# Mutating a minibinder against SigW

The target is the ECF RNA polymerase sigma factor SigW from Flavobacteriales.

Target sequence: MQVYQQYKNMLYNTSFRIVKNQHDAQDVVHDAFMKAFQNISKLEKDLNLGAWLKRIVINCSLDFLRKKKKLGWLQDVTEFLEEEEDTNAYEDISFQIEEVKKALNGLKEKYRIIIVLYLIEDYSHKEIAQQLGVNESTVRNQYRRGKRLLQQQFQNKITS

Starting binder sequence: SLMFVRMLINAIAEILAWPLLIAVLNMPGDEDESEEEEFEEVEEMKRRRREEMREIEEELLRAQ

The two are predicted to dock like this:
């Protein structure tokens, strides 16, 4: 039984959608497991370990991006590496899901993070604003713009 | 067994996230809709996904 590997795969996918780099996502997941282990005694009686771990991984991913932005001059190299997709990590998914994943990966980081948090991870605009240290109106505007860019990419793919 | 059910629930939640995103991307570009109406429509989709997940979780835990 590979239940432990299923958690690891879920957390990796969660982080990869945010950091868009295989090595970075693996590092973030490793760090998140270390933090989770140190704080497991704080896990409440609801026993929703997966949701708790996801929140830790998301926080670690955002912290990683904040540190990366402080080093900014290395970003061109990491963007080149980020174009490598992990296409063999996913199971049998419909063509539309694969096209959405490709479009999301091509989106600018600031839009990708907001769309992932709001639509995939079910965060509110308020929670996203708190996590990113911006006001809620900035989140709402960036969501709207990112969604329209994503729609344009997605609809072009399915019509061509 | 309980841990296995929790892992299955999390895997299903991961799978269900993509249909919501696809539905949002296929929303018609109706020029008459306001930003507020579009926002409320997405919030309703998210609410339905949350309720669907609660129903699945309850069924899986009950069948245990």
């Amino acid at each position: 039984m590979q239940v432990y590997q299923q958690y690891k795969n879920m957390l990796y996918n969660t982080s990869f959608r945010i950091v868009k780099n295989q090595h970075d996502a693996q590092d973030v997941v490793h760090d998140a497991f270390m933090k989770a282990f140190q704080n497991i005694s704080k896990l409440e009686k609801d026993l929703n370990l997966g949701a708790w771990l996801k929140r830790i991984v998301i926080n670690c991913s955002l912290d990683f991006l904040r540190k990366k932005k402080k080093l900014g001059w290395l970003q061109d190299v990491t963007e080149f590496l980020e174009e490598e997709e992990d296409t063999n990590a996913y199971e049998d998914i419909s063509f539309q899901i694969e096209e959405v994943k490709k479009a999301l990966n091509g989106l600018k980081e600031k839009y990708r993070i907001i769309i992932v948090l709001y639509l995939i991870e079910d965060y509110s605009h308020k929670e996203i604003a708190q996590q990113l240290g911006v006001n809620e109106s900035t989140v709402r505007n960036q969501y709207r713009r990112g969604k329209r860019l994503l729609q344009q990419q997605f609809q072009n793919k399915i019509t061509s | 067994s309980l841990m296995f059910v929790r892992m299955l629930i999390n895997a299903i939640a991961e799978i269900l996230a993509w249909p919501l995103l696809i539905a949002v991307l296929n929303m018609p570009g109706d020029e008459d809709e306001s930003e507020e109406e579009e926002f409320e429509e997405v919030e309703e989709m998210k609410r339905r996904r949350r309720e669907e997940m609660r129903e699945i979780e309850e069924e899986l835990l009950r069948a245990q």

Every structure and effect described here is predicted by computer, not measured.

## Mutant 1

Q: Binder Arg6 grazes target Tyr7, Leu25 nestles against target Val100, Leu150 and Phe154, Glu35 pairs with target Arg144, and Phe39 rests on target His125. Might p.Arg6Tyr/p.Leu25His/p.Glu35Arg/p.Phe39Met be expected to bind more poorly?

A: Yes, far poorer binding is expected, and no reliable complex emerges. Histidine in a greasy patch and arginine facing another arginine are both plausible causes.

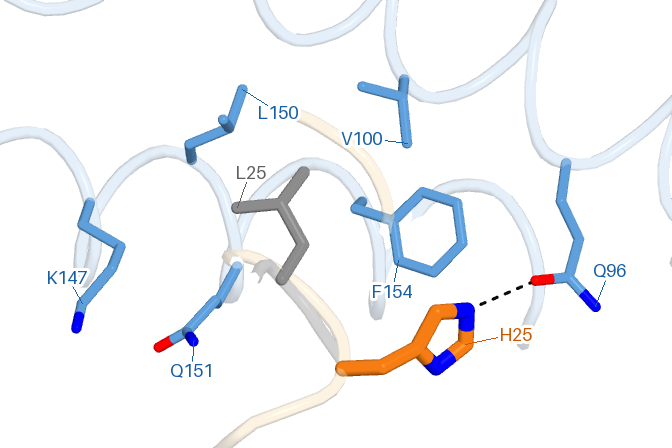
Binder p.Leu25His (old side chain gray, new orange) with target Val100, Leu150 and Phe154 (blue). In every panel, a dashed line is a polar contact in that particular model; the text counts only contacts that most of the models share.

## Mutant 2

Q: Binder Met7 touches target Val3, Gln6 and Tyr7, and Ala17 meets target Ile120. With p.Met7Leu/p.Ala17Leu, is predicted binding tightened or loosened?

A: Loosened, by the look of the prediction. Leu17 still meets target Ile120, but Leu7 misses target Val3, perhaps lacking methionine's reach.

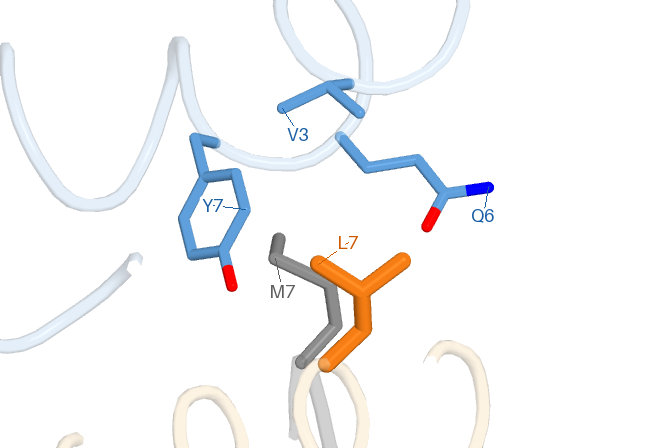
Binder p.Met7Leu with target Val3, Gln6 and Tyr7.

## Mutant 3

Q: Binder Met7 touches target Val3, Trp18 spans target Ile97, Leu104 and Ile120, Val24 meets target Leu119, and Arg50 pairs with target Asp122. How does p.Met7Leu/p.Trp18Tyr/p.Val24Ala/p.Arg50His compare with the parent sequence in predicted affinity?

A: It falls far short and cannot be placed with confidence. Smaller side chains probably sacrifice both hydrophobic packing and a salt bridge.

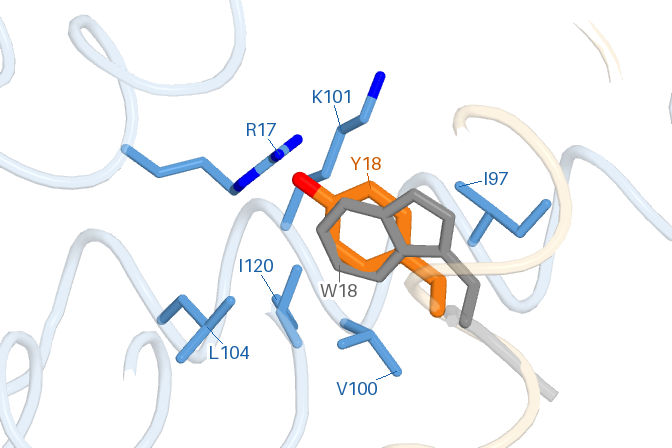
Binder p.Trp18Tyr with target Ile97, Leu104 and Ile120.

## Mutant 4

Q: Binder Leu25 contacts target Val100, Leu150, Gln151 and Phe154, while Glu57 has no regular partner. Could p.Leu25Ala/p.Glu57Arg cost the binder some of its modelled grip?

A: No, the modelled grip tightens, and both mutations enter the parent sequence. Ala25 keeps target Leu150 and Phe154, which binder Leu21 and Asn26, respectively, now touch too. Arg57 reaches target Leu47. Alanine may let the helix settle differently, though either mutation could supply the gain.

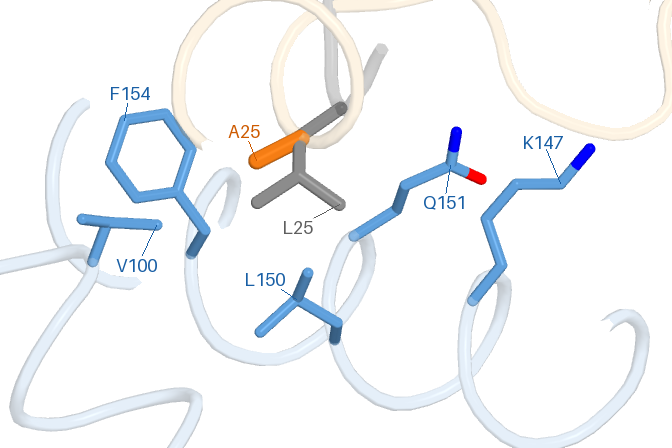
Binder p.Leu25Ala with target Leu150, Gln151 and Phe154.

## Mutant 5

Q: Binder Glu14 pairs with target Arg17, Ile22 touches target Ile97, Glu43 hydrogen-bonds to target Tyr118, and Leu61 meets target Leu47. Is p.Glu14Arg/p.Ile22Met/p.Glu43Asp/p.Leu61Arg predicted to bind worse than the parent sequence?

A: Yes, far worse, with no dependable binding arrangement. Among several possible causes, Arg14 would repel target Arg17.

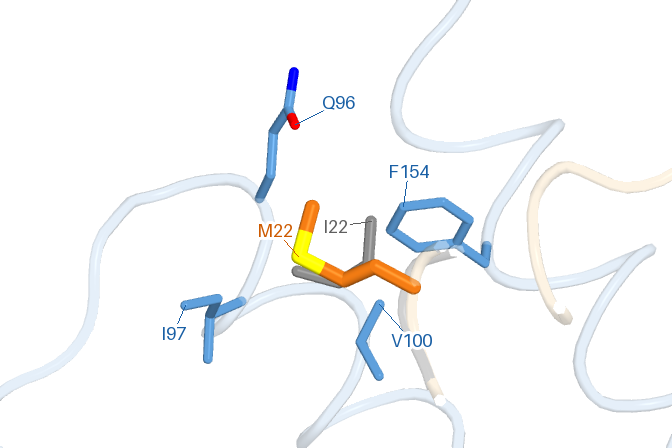
Binder p.Ile22Met with target Gln96, Ile97 and Val100.

## Mutant 6

Q: Binder Glu14 and Arg49 form salt bridges with target Arg17 and Asp122, respectively. Does p.Glu14His/p.Arg49Glu make this a weaker binder in the prediction?

A: Yes, it is computed to be much weaker, and its placement is uncertain. Both bridges are presumably lost, and Glu49 would face another acid.

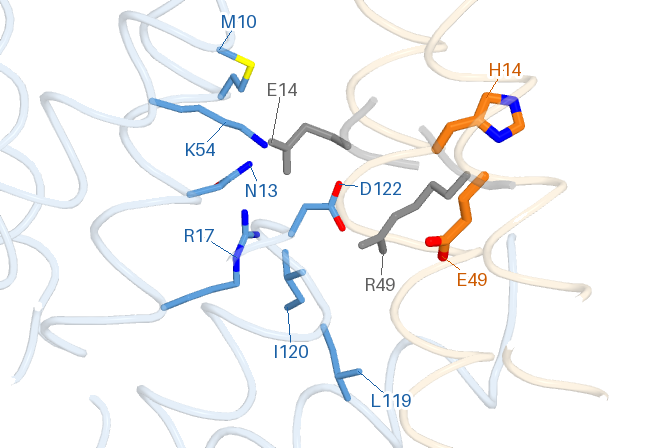
Binder p.Glu14His/p.Arg49Glu with target Arg17, Lys54 and Asp122.

## Mutant 7

Q: Binder Glu35 pairs with target Arg144, and Arg57 leans on target Leu47. Might p.Glu35Ala/p.Arg57Leu be expected to bind more poorly?

A: Yes, much poorer binding is expected. Ala35 only brushes target Arg144, and Leu57 finds no lasting contact. These losses seem to outweigh a regained salt bridge between binder Lys46 and target Asp122.

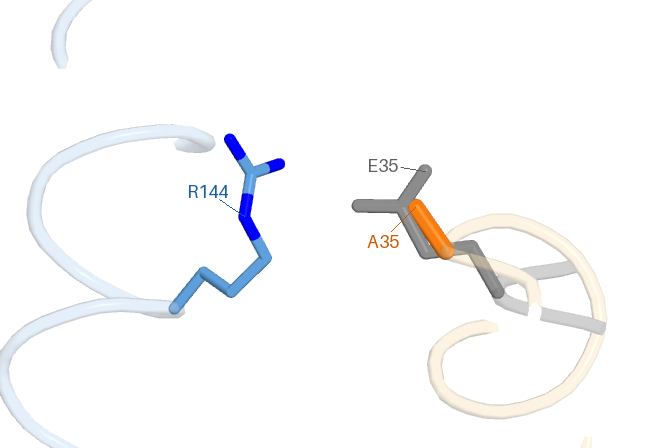
Binder p.Glu35Ala with target Arg144.

## Mutant 8

Q: Binder Glu14 pairs with target Arg17, and Lys46 hydrogen-bonds to the target backbone at Tyr118 and Tyr123. With p.Glu14Asp/p.Lys46Leu, is predicted binding tightened or loosened?

A: Greatly loosened, it appears, with no convincing complex. Aspartate keeps the charge but may be too short, and leucine's side chain cannot donate hydrogen bonds.

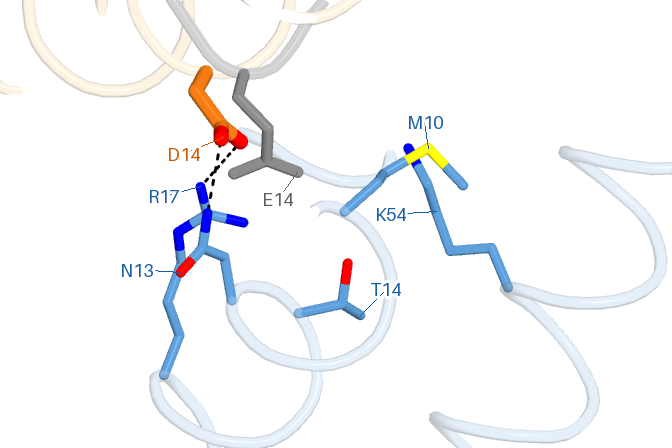
Binder p.Glu14Asp with target Met10, Arg17 and Lys54.

## Mutant 9

Q: Binder Glu14 contacts target Met10 and Arg17, and Phe39 lies against target His125. How does p.Glu14Ala/p.Phe39Lys compare with the parent sequence in computed affinity?

A: It falls far below, without a trustworthy position on the target. Removing an acid and an aromatic ring probably weakens an anchor on each helix.

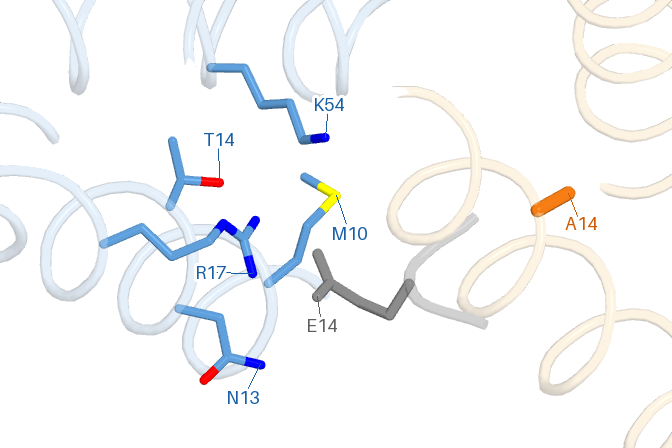
Binder p.Glu14Ala with target Met10, Arg17 and Lys54.

## Mutant 10

Q: Binder Val24 and Ala25 touch target Leu119 and Leu150, while binder Glu35 and Glu38 pair with target Arg144 and Lys147, respectively. Could p.Val24Ala/p.Ala25Leu/p.Glu35Lys/p.Glu38Gln cost some predicted grip?

A: Yes, the predicted grip loosens sharply. Lys35 brings a like charge near target Arg144, and Gln38 offers target Lys147 only a hydrogen bond. Binder Leu21 and Asn26 also lose target Leu150 and Phe154, possibly because the bulkier Leu25 holds them away.

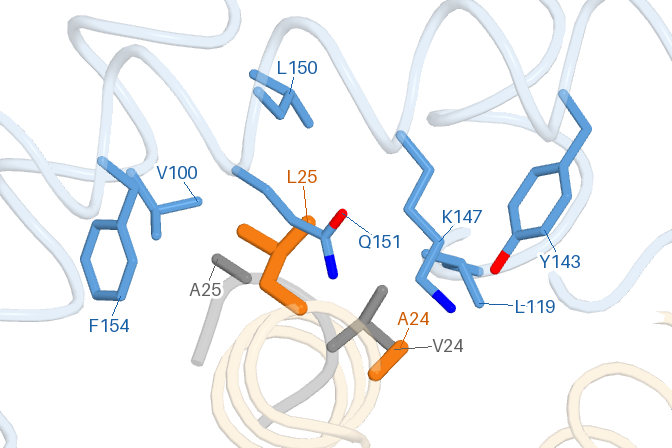
Binder p.Val24Ala/p.Ala25Leu with target Leu119, Lys147 and Leu150.

## Mutant 11

Q: Binder Met3, Ile22 and Asn26 touch target Gln6, Ile97 and Phe154, respectively, and Met27's backbone hydrogen-bonds to target Gln155. Is p.Met3Asn/p.Ile22Met/p.Asn26Leu/p.Met27His predicted to bind worse than the parent sequence?

A: Yes, it comes out worse. Asn3 hydrogen-bonds to target Gln6, but Met22 misses target Ile97, and the backbones of Ala25 and His27 lose target Gln155. The end of the first helix may fit less snugly.

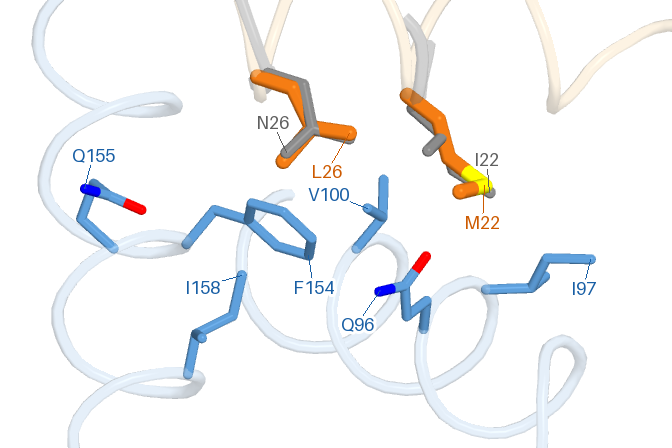
Binder p.Ile22Met/p.Asn26Leu with target Ile97, Phe154 and Gln155.

## Mutant 12

Q: Binder Asn10 and Glu43 hydrogen-bond to target Gln6 and Tyr118, Glu14 pairs with target Arg17, and Leu61 meets target Leu47. Does p.Asn10Gly/p.Glu14Leu/p.Glu43Met/p.Leu61Phe weaken modelled binding?

A: Yes, severely, leaving no credible complex. Three polar side chains disappear, probably taking their bonds with them, and glycine may destabilize the helix.

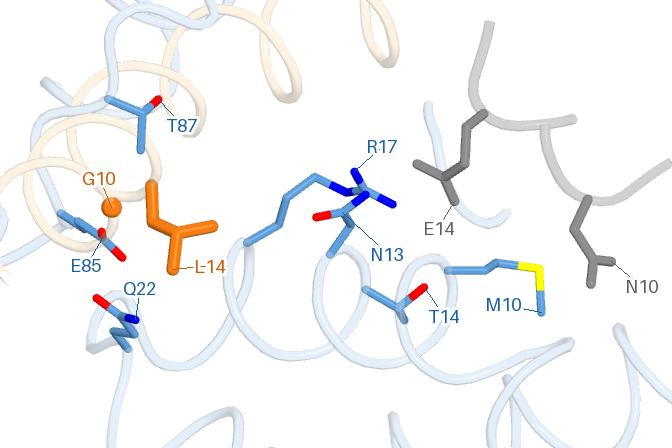
Binder p.Asn10Gly/p.Glu14Leu with target Met10, Asn13 and Arg17.

## Mutant 13

Q: Binder Leu20, Asn26 and Phe39 rest on target Leu119, Phe154 and His125, respectively, and Asp30 skims target Arg148. Might p.Leu20Asn/p.Asn26Leu/p.Asp30Glu/p.Phe39Tyr be expected to bind more poorly?

A: Yes, poorer binding is expected. Leu26 and Tyr39 keep their partners, but Asn20 scarcely reaches target Leu119, and binder Arg49 loses its salt bridge. Polar asparagine probably suits that hydrophobic spot poorly.

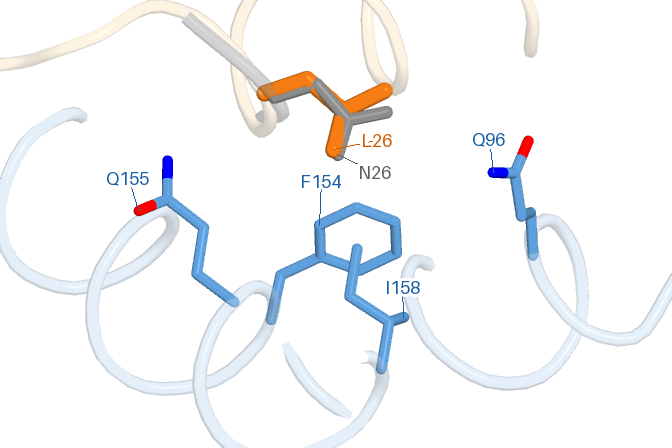
Binder p.Asn26Leu with target Gln96, Phe154 and Gln155.

## Mutant 14

Q: Binder Leu16 has no regular partner, Ile22 touches target Ile97, Ala25 meets target Leu150, and Met27's backbone bonds to target Gln155. With p.Leu16Val/p.Ile22Val/p.Ala25Leu/p.Met27Leu, is computed binding tightened or loosened?

A: Much loosened, going by the prediction. Val22 and Leu25 actually add contacts, while Leu27 loses its hydrogen bond and Leu21 again loses target Leu150. The contacts do not readily explain so large a drop.

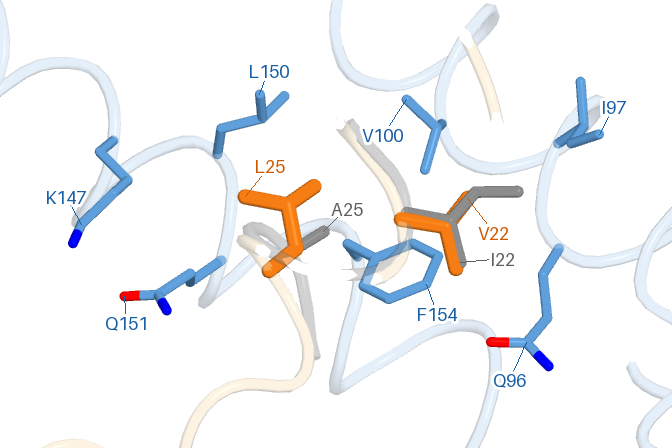
Binder p.Ile22Val/p.Ala25Leu with target Ile97, Val100 and Leu150.

## Mutant 15

Q: Binder Glu14 and Glu43 bond to target Arg17 and Tyr118, while Val24 and Asn26 touch target Leu119 and Phe154. How does p.Glu14Ile/p.Val24Glu/p.Asn26Asp/p.Glu43Asp compare with the parent sequence in predicted affinity?

A: It trails far behind, and how it would sit is unclear. Isoleucine cannot form a salt bridge, and new acids beside hydrophobic target residues may be costly to bury.

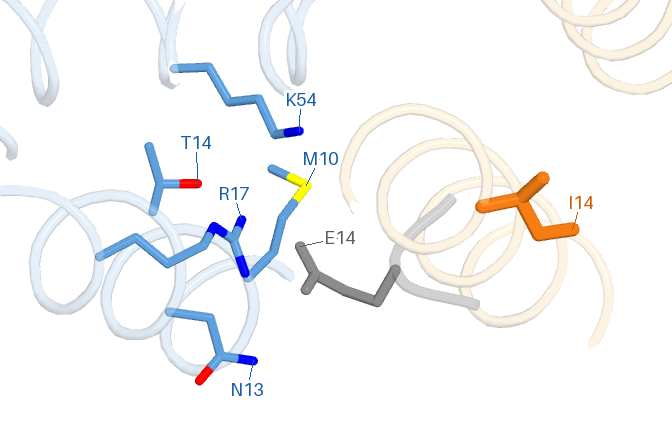
Binder p.Glu14Ile with target Met10, Arg17 and Lys54.

## Mutant 16

Q: Binder Ile22 touches target Ile97, Asp30 grazes target Arg148, Phe39 meets target His125, and Arg50 pairs with target Asp122. Could p.Ile22Val/p.Asp30Val/p.Phe39Trp/p.Arg50Met cost some modelled grip?

A: Yes, the modelled grip loosens greatly. Val22 keeps its partners and Trp39 adds target Tyr118 and Arg140, but Met50 cannot form the salt bridge. That loss, along with contacts shed by the first helix, may outweigh the extra packing.

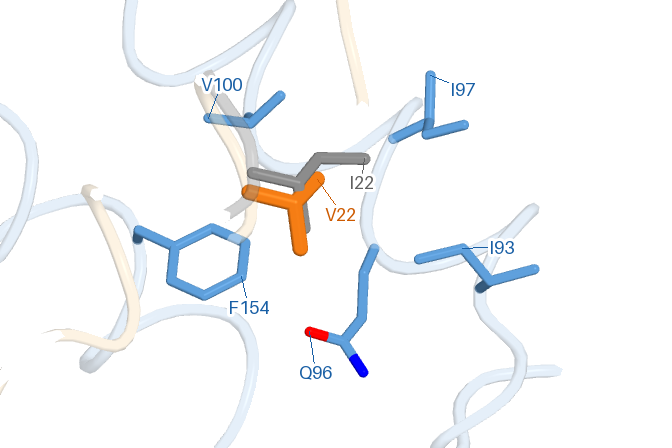
Binder p.Ile22Val with target Gln96, Ile97 and Val100.

## Mutant 17

Q: Binder Leu20 and Ala25 touch target Leu119 and Leu150, Gly29 brushes target Gln151, and Glu35 pairs with target Arg144. Is p.Leu20Phe/p.Ala25Arg/p.Gly29Leu/p.Glu35Asn predicted to bind worse than the parent sequence?

A: Yes, far worse, with no reliable placement. Arg25 may be too large and charged for its hydrophobic site, and Asn35 lacks the charge to pair with target Arg144.

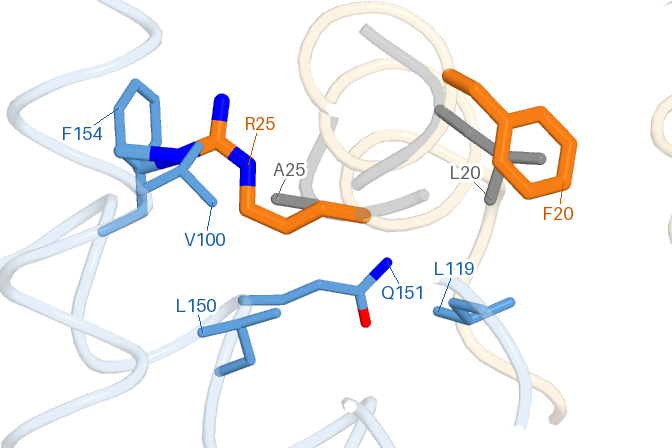
Binder p.Leu20Phe/p.Ala25Arg with target Leu119, Leu150 and Phe154.

## Mutant 18

Q: Binder Arg6 and Asn10 contact target Gln6, Ile22 touches target Ile97, and Asn26 meets target Phe154. Does p.Arg6Leu/p.Asn10Asp/p.Ile22Val/p.Asn26Lys make this a weaker binder in the prediction?

A: No, a stronger one is predicted, and all four mutations are kept. Leu6 rests on target Leu47, Asp10 hydrogen-bonds to target Tyr7 and the backbone of target Gly50, and Lys26 hydrogen-bonds to target Gln96. Val22 retains its partners. The added bonds and packing probably help, but no single mutation can be credited.

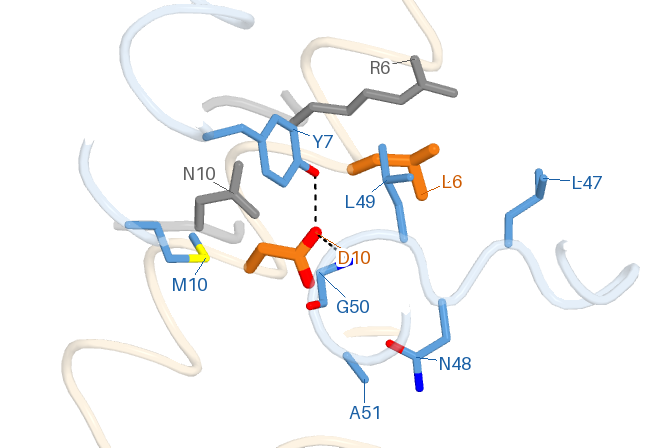
Binder p.Arg6Leu/p.Asn10Asp with target Tyr7, Leu47 and Gly50.

## What SigW wants from a binder

The best design combines mutants 4 and 18 and is predicted to bind far better than the start, with a confidently modelled interface.

Final sequence: SLMFVLMLIDAIAEILAWPLLVAVAKMPGDEDESEEEEFEEVEEMKRRRREEMREIREELLRAQ

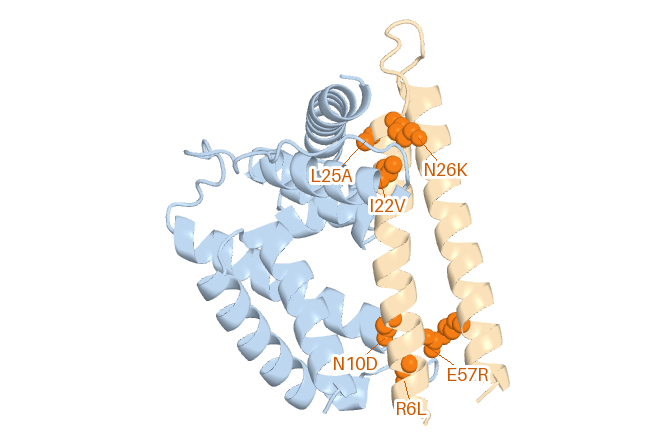
The final complex, with the target pale blue, the binder pale orange and side chains that differ from the start as orange spheres.

Because mutations always come in groups, individual preferences are inferences. On the binder's first helix, the predictions favor a hydrophobic face of Trp18, Leu20, Leu21, Val22 and Val24 against the target surface around Val100 and Leu119, followed by a small Ala25. They also favor nonpolar Leu6 and Met7, with Asp10 and Lys26 supplying hydrogen bonds.

Around this core, the predictions favor complementary charges: binder Glu14 with target Arg17 and Lys54, binder Glu35 and Glu38 with target Arg144 and Lys147, and binder Lys46, Arg49 and Arg50 around target Asp122. Binder Phe39 adds aromatic packing, while Glu43 and Arg57 add hydrogen bonds.

The predictions argue against replacing binder Glu14, even with aspartate, removing the acid at position 35, stripping positive charge from positions 46, 49 or 50, or putting a bulky side chain at position 25.